# Nanobody variants modelled against the transcriptional antiterminator Rof

The target was the transcriptional antiterminator Rof from Pseudomonadota.

Target sequence: MTSTAAQYSPISCEFHDRLEDLATVRRPTQIHYRDADGLLQQRTETITDVYSLGGAEYLTLKTGETLRLDQLLEVDGEKLADY

Starting nanobody (VHH), numbered sequentially along the chain: EVQLVESGGRLVRTGGSLRLSCAASGSISSLKVMGWFRQAPGKEREVVALIDSSGNTIWHADFVKGRFTISRDNAKNTVYLQMNSLKPEDTAVYYCAANTYNSLKEYWGQGTQVTVSS

Computed backbone of the complex, before any changes:
Amino acid sequence: MTSTAAQYSPISCEFHDRLEDLATVRRPTQIHYRDADGLLQQRTETITDVYSLGGAEYLTLKTGETLRLDQLLEVDGEKLADY
Amino acid sequence: EVQLVESGGRLVRTGGSLRLSCAASGSISSLKVMGWFRQAPGKEREVVALIDSSGNTIWHADFVKGRFTISRDNAKNTVYLQMNSLKPEDTAVYYCAANTYNSLKEYWGQGTQVTVSS
């Protein structure tokens, strides 16, 4: 976890594995997340990649957008808070 | 094997501008995401900005907001950080880092010191 403006809180290993599975199958998936402005977004998107760099984890959407995994609230009907 | 070498760090006044460079060499076709990180004395390292292989800025920290721009010149295998409106709190060692397409390795430069005086 960084101690500055880009603090990252790791998600559970089980949820991370689920995201990798979704990136492999690449099917449209409902996601809920907070964007860079703190606003709730609810979209159907395709995850194409999951990766790490510098102690944080990210995913890429087919649209080319990148989210850090701690921005996620719910993926494929599963809430991150329940893990 | 990939080597990343940062340059351009120096002493500048508050409100000034500075451009950092990160030259990549070696097996550079394996590189995927590159980025700039910084670490001030006594603090944890933090992300500044990330850029993908196509040159799109894909993520940046809130403190960057409108002041720093990351860019990439694939012909020179170099990533830049343009830093404007510098503040004393931007004083840190700035590091370039990259990962690979298989996500098995991260590469880090040795860092370049940026000091912003009042």

All structures and effects on binding were computational predictions, and none was measured.

## 1. V33S, L50I and E106R

The starting nanobody served as the first lead and received three mutations. Its Val33 (CDR1) had packed against target Tyr51 and Leu53, and its Leu50 (CDR2) against target Tyr58. Its Glu106 (CDR3) had touched target Leu53 and hydrogen-bonded to the backbone of target Gly54. The result was a large predicted loss. No reliable binding mode emerged, and this design alone could not apportion the loss.

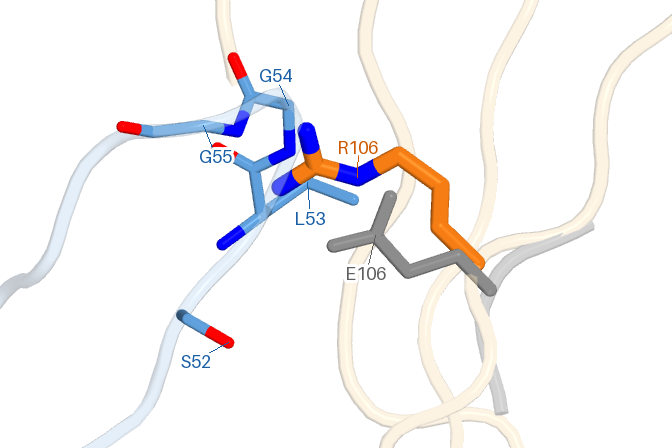
E106R overlaid on the earlier pose near target Ser52, Leu53, Gly54 and Gly55, with the old side chain gray, the new one orange and target residues blue. In every panel, a dashed line is a polar contact in that particular model; only those that persist from model to model count as bonds in the text.

## 2. E106R

E106R was next made alone, reversing the charge of the binder residue that met the target's Leu53 and Gly54. This design was far inferior by the score and could not be placed confidently on Rof. Arginine's side chain cannot accept a hydrogen bond as a carboxylate does, so it probably gave up the link to the target backbone.

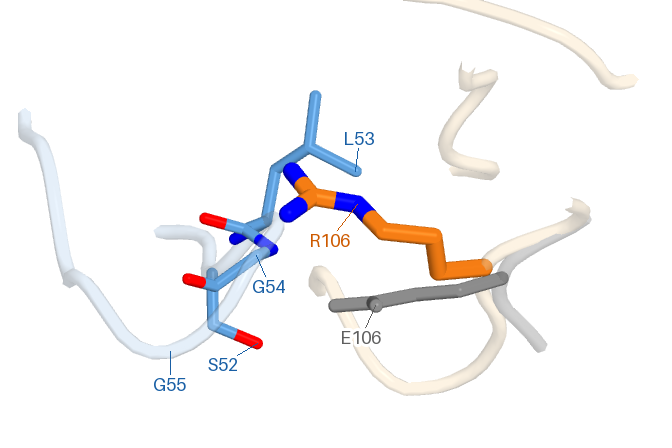
E106R superimposed on the earlier pose, beside target Ser52, Leu53, Gly54 and Gly55.

## 3. K32A, V33L and N56G

In CDR1, Lys32 had formed a salt bridge with target Asp49 and leaned on target Tyr51, while Val33 lay against target Tyr51 and Leu53. Asn56 in CDR2 had no persistent partner. Mutating all three gave a predicted loss and left the pose uncertain. Removal of the salt bridge or added bulk at binder position 33 may have contributed.

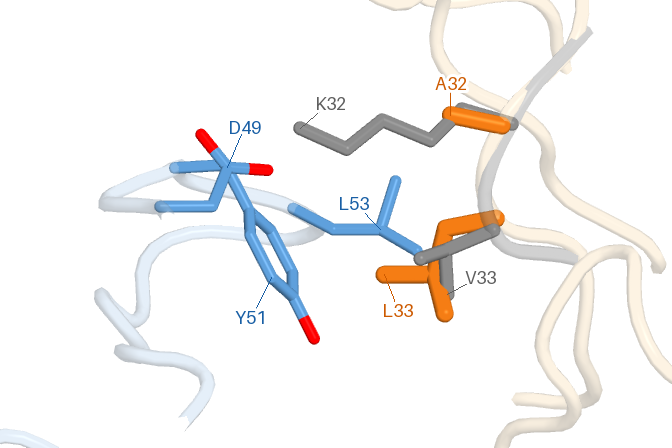
V33L and K32A placed on the earlier pose, with target Asp49, Tyr51 and Leu53.

## 4. E106L

Binder Glu106, which contacted target Leu53 and the Gly54 backbone, was replaced with nonpolar leucine. A large predicted loss followed, with no dependable model of the complex. Leucine could in principle pack against another leucine, but its side chain forms no hydrogen bonds, suggesting that hydrophobic contact alone was insufficient here.

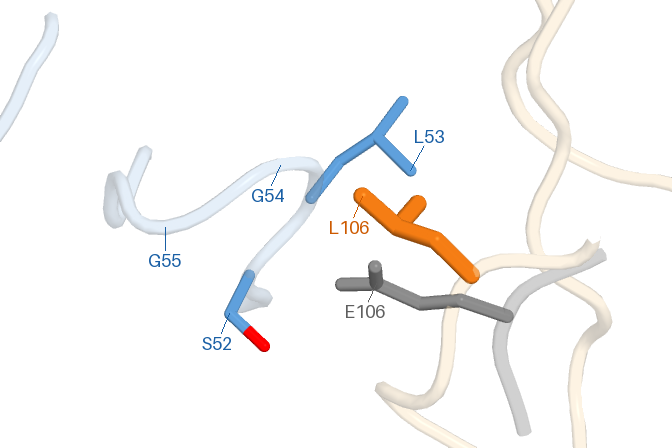
E106L overlaid on the earlier pose, next to target Ser52, Leu53, Gly54 and Gly55.

## 5. N99Q

Asn99 in CDR3, hydrogen-bonded to the backbone of target Ser52, was lengthened to glutamine. Predicted binding was essentially unchanged, and the starting nanobody remained the current lead. Gln99 kept the hydrogen bond and also packed against target Ser52. Either amide apparently could reach the backbone, and the added packing brought no evident benefit.

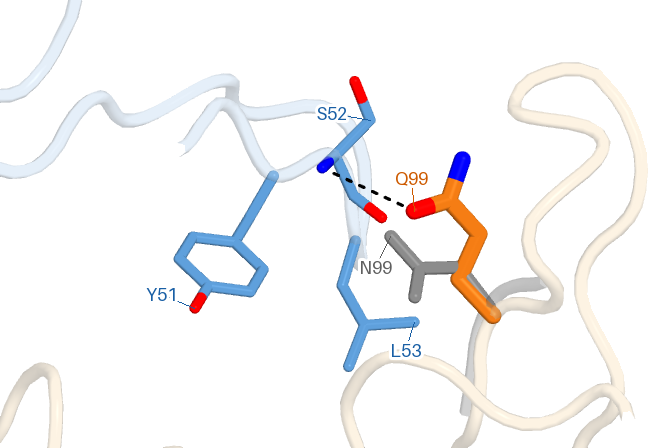
N99Q with target Tyr51, Ser52 and Leu53, the old binder superimposed on the new pose.

## 6. I58T

Ile58 in CDR2, which only grazed target Tyr51 and Thr66, became the smaller, polar threonine. The design was superior by the score and became the current lead.

Thr58 itself made only marginal contact with target Gly64 and Thr66. However, binder Thr57 now packed against target Gly64 and hydrogen-bonded to its backbone, and binder Trp59 reached target Thr66, although binder Val33 lost contact with target Leu53. The benefit thus seemed indirect, perhaps because the smaller side chain let CDR2 settle closer.

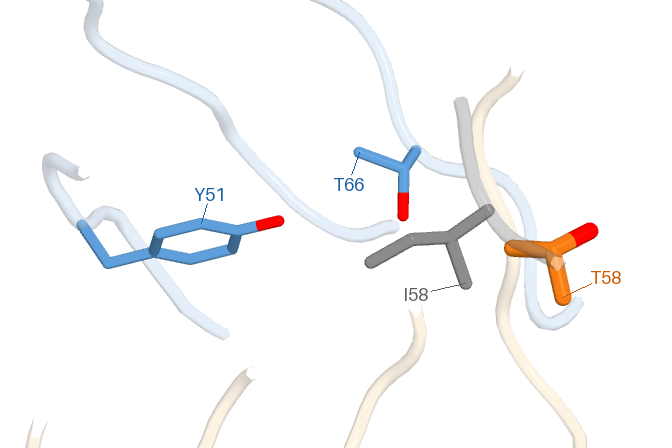
I58T shown with target Tyr51 and Thr66.

## 7. I28T, V33L and T57G

Three mutations were added to the I58T lead. Binder Ile28 (CDR1) had no stable target contact, Val33 rested on target Tyr51, and Thr57 (CDR2) packed and hydrogen-bonded at target Gly64. Together they produced a predicted loss.

Binder Thr28 remained unengaged, while Leu33 touched target Tyr51, Leu53 and Tyr58. The binder's Gly57 backbone hydrogen-bonded to target Thr66 and the Gly64 backbone, and binder Lys32 gained packing against target Tyr51. These richer contacts did not explain the decline.

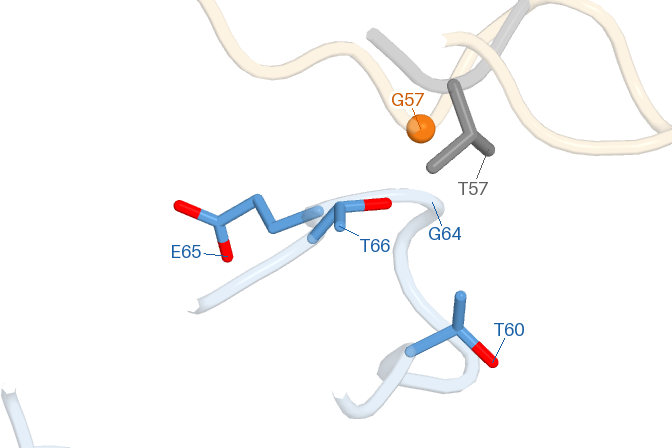
T57G near target Thr60, Gly64, Glu65 and Thr66.

## 8. V33P, L50Y and W59N

In the current lead, Val33 contacted target Tyr51 and Leu50 contacted target Tyr58. Trp59 (CDR2) spanned target Tyr58, Thr66 and Arg68 and hydrogen-bonded to target Gln71. With all three replaced, the design was far inferior by the score and lacked a convincing pose. Loss of the broad indole surface, crowding by tyrosine and backbone strain from proline were all plausible causes, but none was isolated.

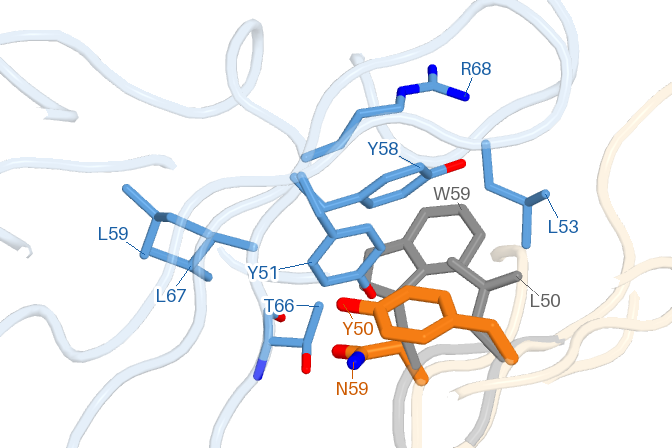
W59N and L50Y overlaid on the earlier pose, with target residues including Tyr51, Tyr58, Thr66 and Arg68.

## 9. V33L

V33L was made alone in the I58T lead, enlarging the CDR1 residue that sat against target Tyr51. This sufficed for a large predicted loss, and the binding mode became uncertain. The site may favor compact, β-branched valine. Designs 3 and 7 carried the same mutation with milder losses, so its cost appeared to depend on the surrounding sequence.

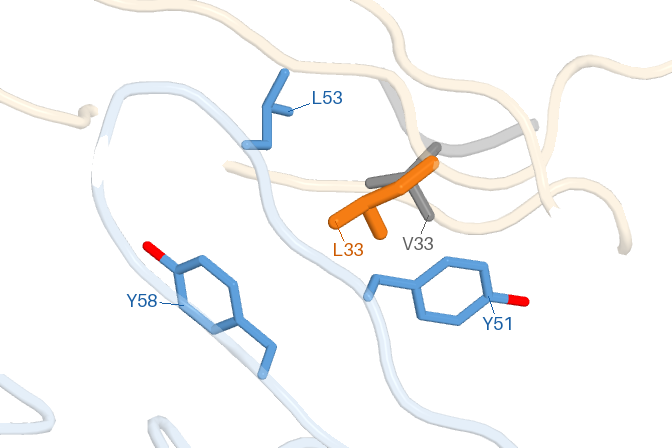
V33L beside target Tyr51, Leu53 and Tyr58.

## 10. K32G, D52H and G55S

This design removed binder Lys32, the salt-bridge partner of target Asp49, and changed Asp52 and Gly55 in CDR2, neither of which consistently touched Rof. It gave a predicted gain, and all three mutations joined I58T in the current lead.

Binder Gly32 made no lasting contact and Ser55 only brushed target Thr60, but His52 hydrogen-bonded to target Asp49 and packed against Asp49, Tyr51 and Thr60. Binder Val33 regained target Leu53, Trp59 added target Leu67, and Thr57 switched its hydrogen bond from target Gly64 to Thr66. Histidine plausibly took over from lysine as the partner of Asp49, although the mutations' contributions were not separated here.

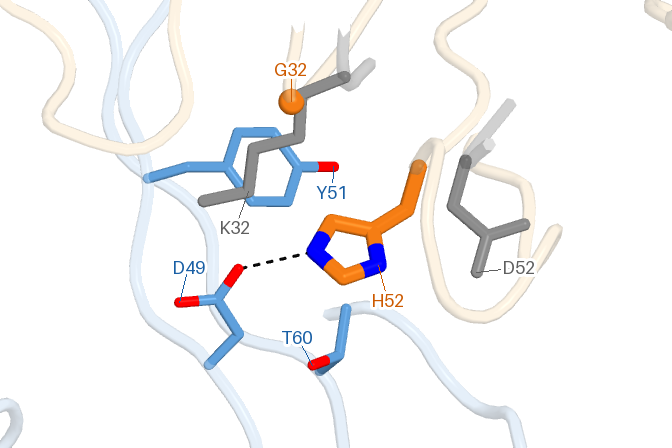
D52H and K32G with target Asp49, Tyr51 and Thr60.

## 11. S103E

Ser103 in CDR3, which in the current lead hydrogen-bonded to the backbone of target Ser52, was changed to glutamate. The two designs were comparable by the score, so the mutation was not retained. Glu103 bonded to both the backbone and side chain of target Ser52 and packed against target Tyr51. The cost of partly burying a charge may have offset these additions.

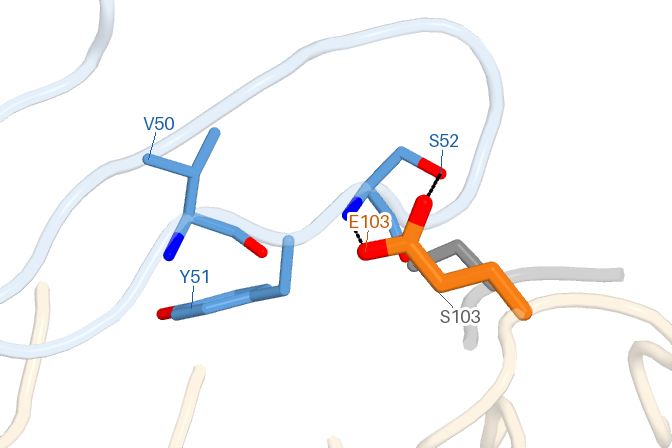
S103E alongside target Val50, Tyr51 and Ser52.

## 12. N99H

Histidine replaced binder Asn99, another partner of the target Ser52 backbone. The predicted loss was large. His99 scarcely reached target Ser52 and Leu53, binder Ser103 also lost its bond to Ser52, and binder Ala97 came away from Leu53. New packing and a hydrogen bond between binder Tyr101 and target Asp49 did not compensate. Since glutamine had been tolerated earlier, the rigid ring probably disturbed CDR3 where a flexible amide could adapt.

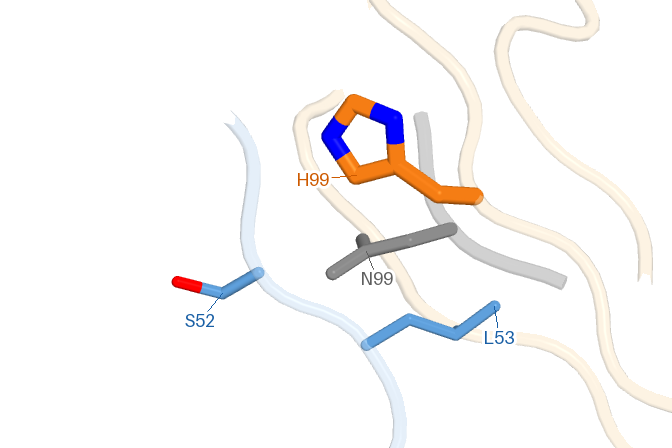
N99H next to target Ser52 and Leu53.

## 13. H52K

Binder His52, which hydrogen-bonded to target Asp49 and lay against Asp49, Tyr51 and Thr60, was mutated to lysine. The design proved inferior by the score. Lys52 formed a salt bridge with target Asp49 and kept Tyr51, but no longer packed against Asp49 or Thr60. Binder Thr57 lost its bond to target Thr66, while binder Leu50 gained target Leu53. Complementary charge apparently could not replace the fit of the imidazole ring.

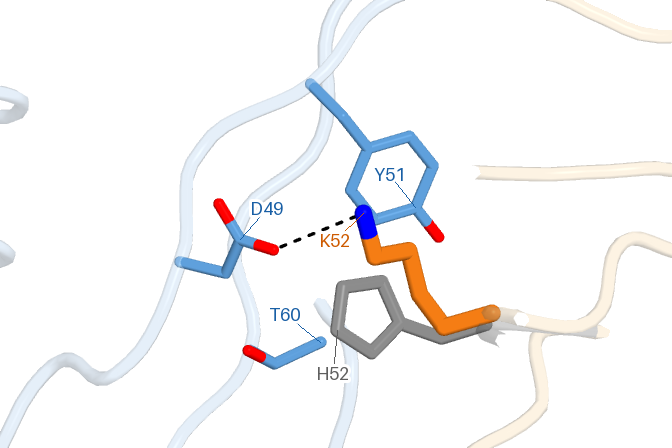
H52K among target Asp49, Tyr51 and Thr60.

## 14. H52D

The same histidine, facing target Asp49, Tyr51 and Thr60, was reverted to aspartate while binder Gly32 and Ser55 were kept. Reversion caused a large predicted loss. Asp52 lay close to the similarly charged target Asp49, binder Val33 and Ala97 lost target Leu53, and binder Trp59 lost target Leu67. Repulsion was a likely cause, perhaps worsened by the absence of the original Lys32. This supported an important role for His52 in design 10.

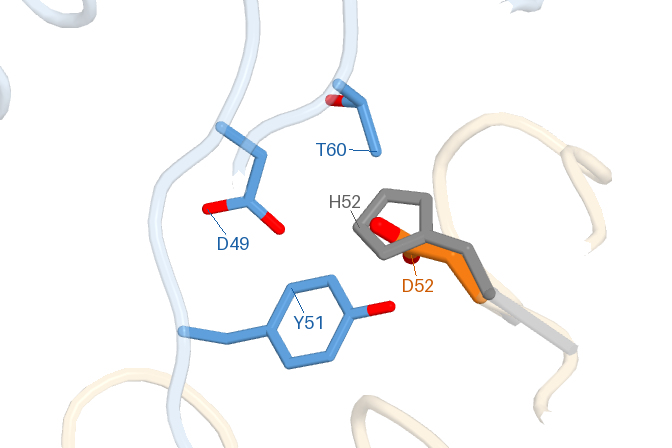
H52D shown with target Asp49, Tyr51 and Thr60.

## 15. E106R

E106R was introduced into the lead from design 10, where Glu106 still engaged target Leu53 and the Gly54 backbone. By the score it was far inferior, and no trustworthy pose was obtained. The changes in CDR1 and CDR2 had evidently not made arginine acceptable at this target loop.

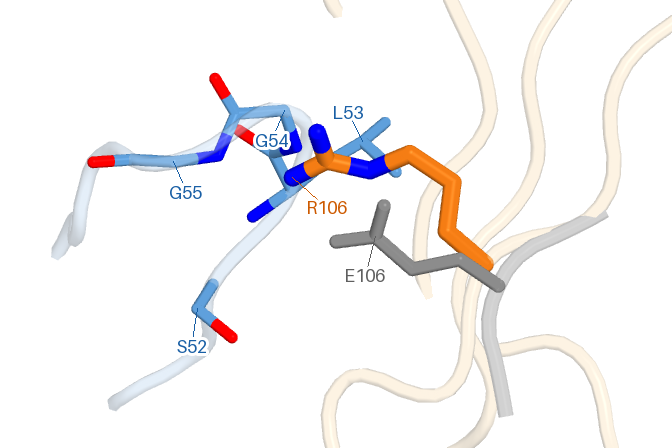
E106R placed on the earlier pose, with target Ser52, Leu53, Gly54 and Gly55.

## 16. A98M

Ala98 in CDR3, in only glancing contact with target Leu53, was enlarged to methionine. A predicted loss resulted. Met98 engaged Leu53 no more than alanine had, and binder Ser103 lost its hydrogen bond to the target Ser52 backbone. The extra bulk may have shifted CDR3 without supplying useful packing.

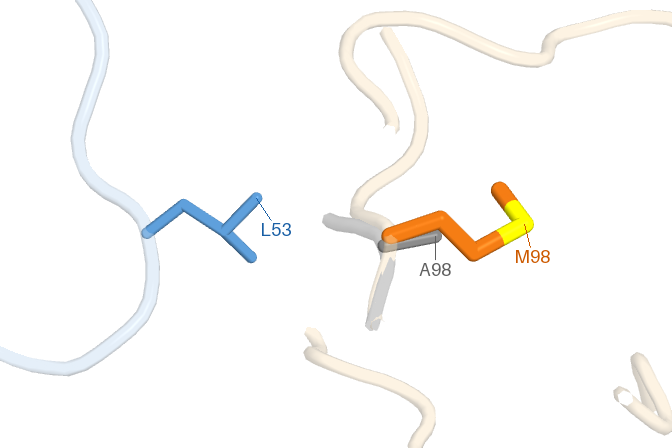
A98M beside target Leu53.

## 17. T57G

Binder Thr57, which packed against target Gly64 and hydrogen-bonded to target Thr66, was reduced to glycine. This yielded a predicted gain, and the design became the current lead. Gly57 only skimmed those two residues, while binder Leu50 gained packing against target Leu53. The local contacts did not account for the gain, though a more flexible backbone may have helped CDR2 to seat.

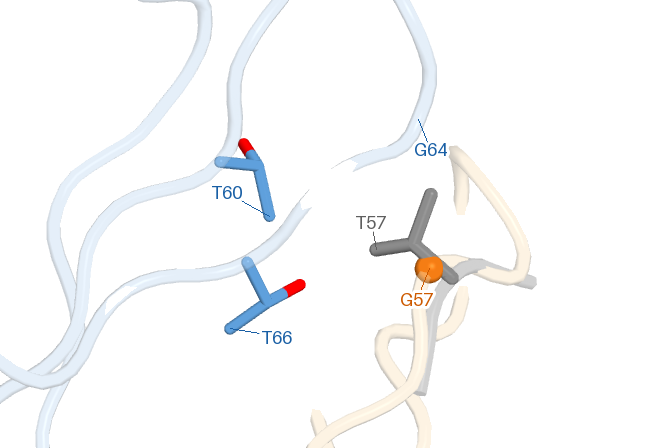
T57G with target Thr60, Gly64 and Thr66.

## 18. V33L, T58V and E106Q

In the new lead, Val33 rested on target Tyr51 and Leu53, Thr58 lightly touched target Gly64 and Thr66, and Glu106 held target Leu53 and the Gly54 backbone. Replacing each with a residue of similar size gave a large predicted loss and no well-defined complex. Because V33L had been damaging alone, the loss could not be assigned to T58V or E106Q.

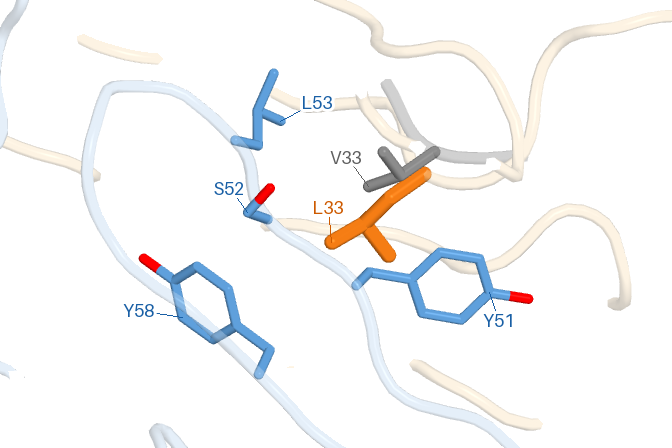
V33L near target Tyr51, Ser52, Leu53 and Tyr58.

## Final design and interface preferences

Design 17 was the best overall, carrying K32G, D52H, G55S, T57G and I58T. It was far superior to the starting nanobody by the score, and its interface was predicted with moderate confidence.

Final sequence: EVQLVESGGRLVRTGGSLRLSCAASGSISSLGVMGWFRQAPGKEREVVALIHSSSNGTWHADFVKGRFTISRDNAKNTVYLQMNSLKPEDTAVYYCAANTYNSLKEYWGQGTQVTVSS

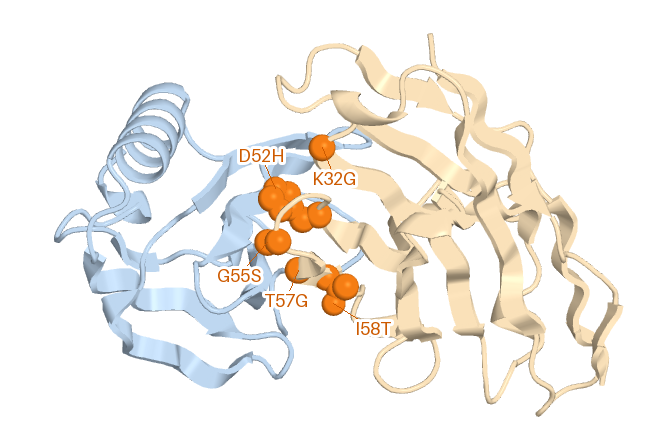
The final complex, with Rof pale blue, the nanobody pale orange and side chains that differ from the start as orange spheres.

The predictions favored a binder that covered target Tyr51, Leu53 and Tyr58 with nonpolar side chains: compact Val33 and Ala97, Leu50, and a broad Trp59 extending to target Thr66, Leu67 and Arg68. Of these, only Val33 was mutated alone. The framework added contacts that were never varied, with Phe37 and Trp108 at target Gly54, Asp62 at target Thr2 and Lys65 at target Asp37.

Around this patch, the preferred polar groups were histidine at binder position 52 facing target Asp49, an amide at 99 for the target Ser52 backbone, and glutamate at 106 for the target Gly54 backbone. Serine and glutamate served about equally at binder position 103, and smaller residues were favored at 57 (glycine) and 58 (threonine).

The predictions argued against leucine at binder position 33, aspartate or, less severely, lysine at 52, methionine at 98, histidine at 99, and arginine or leucine at 106. Additional contacts did not reliably improve predicted binding, whereas every gain preserved the hydrogen bonds from binder Asn99 and Glu106 to the target backbone.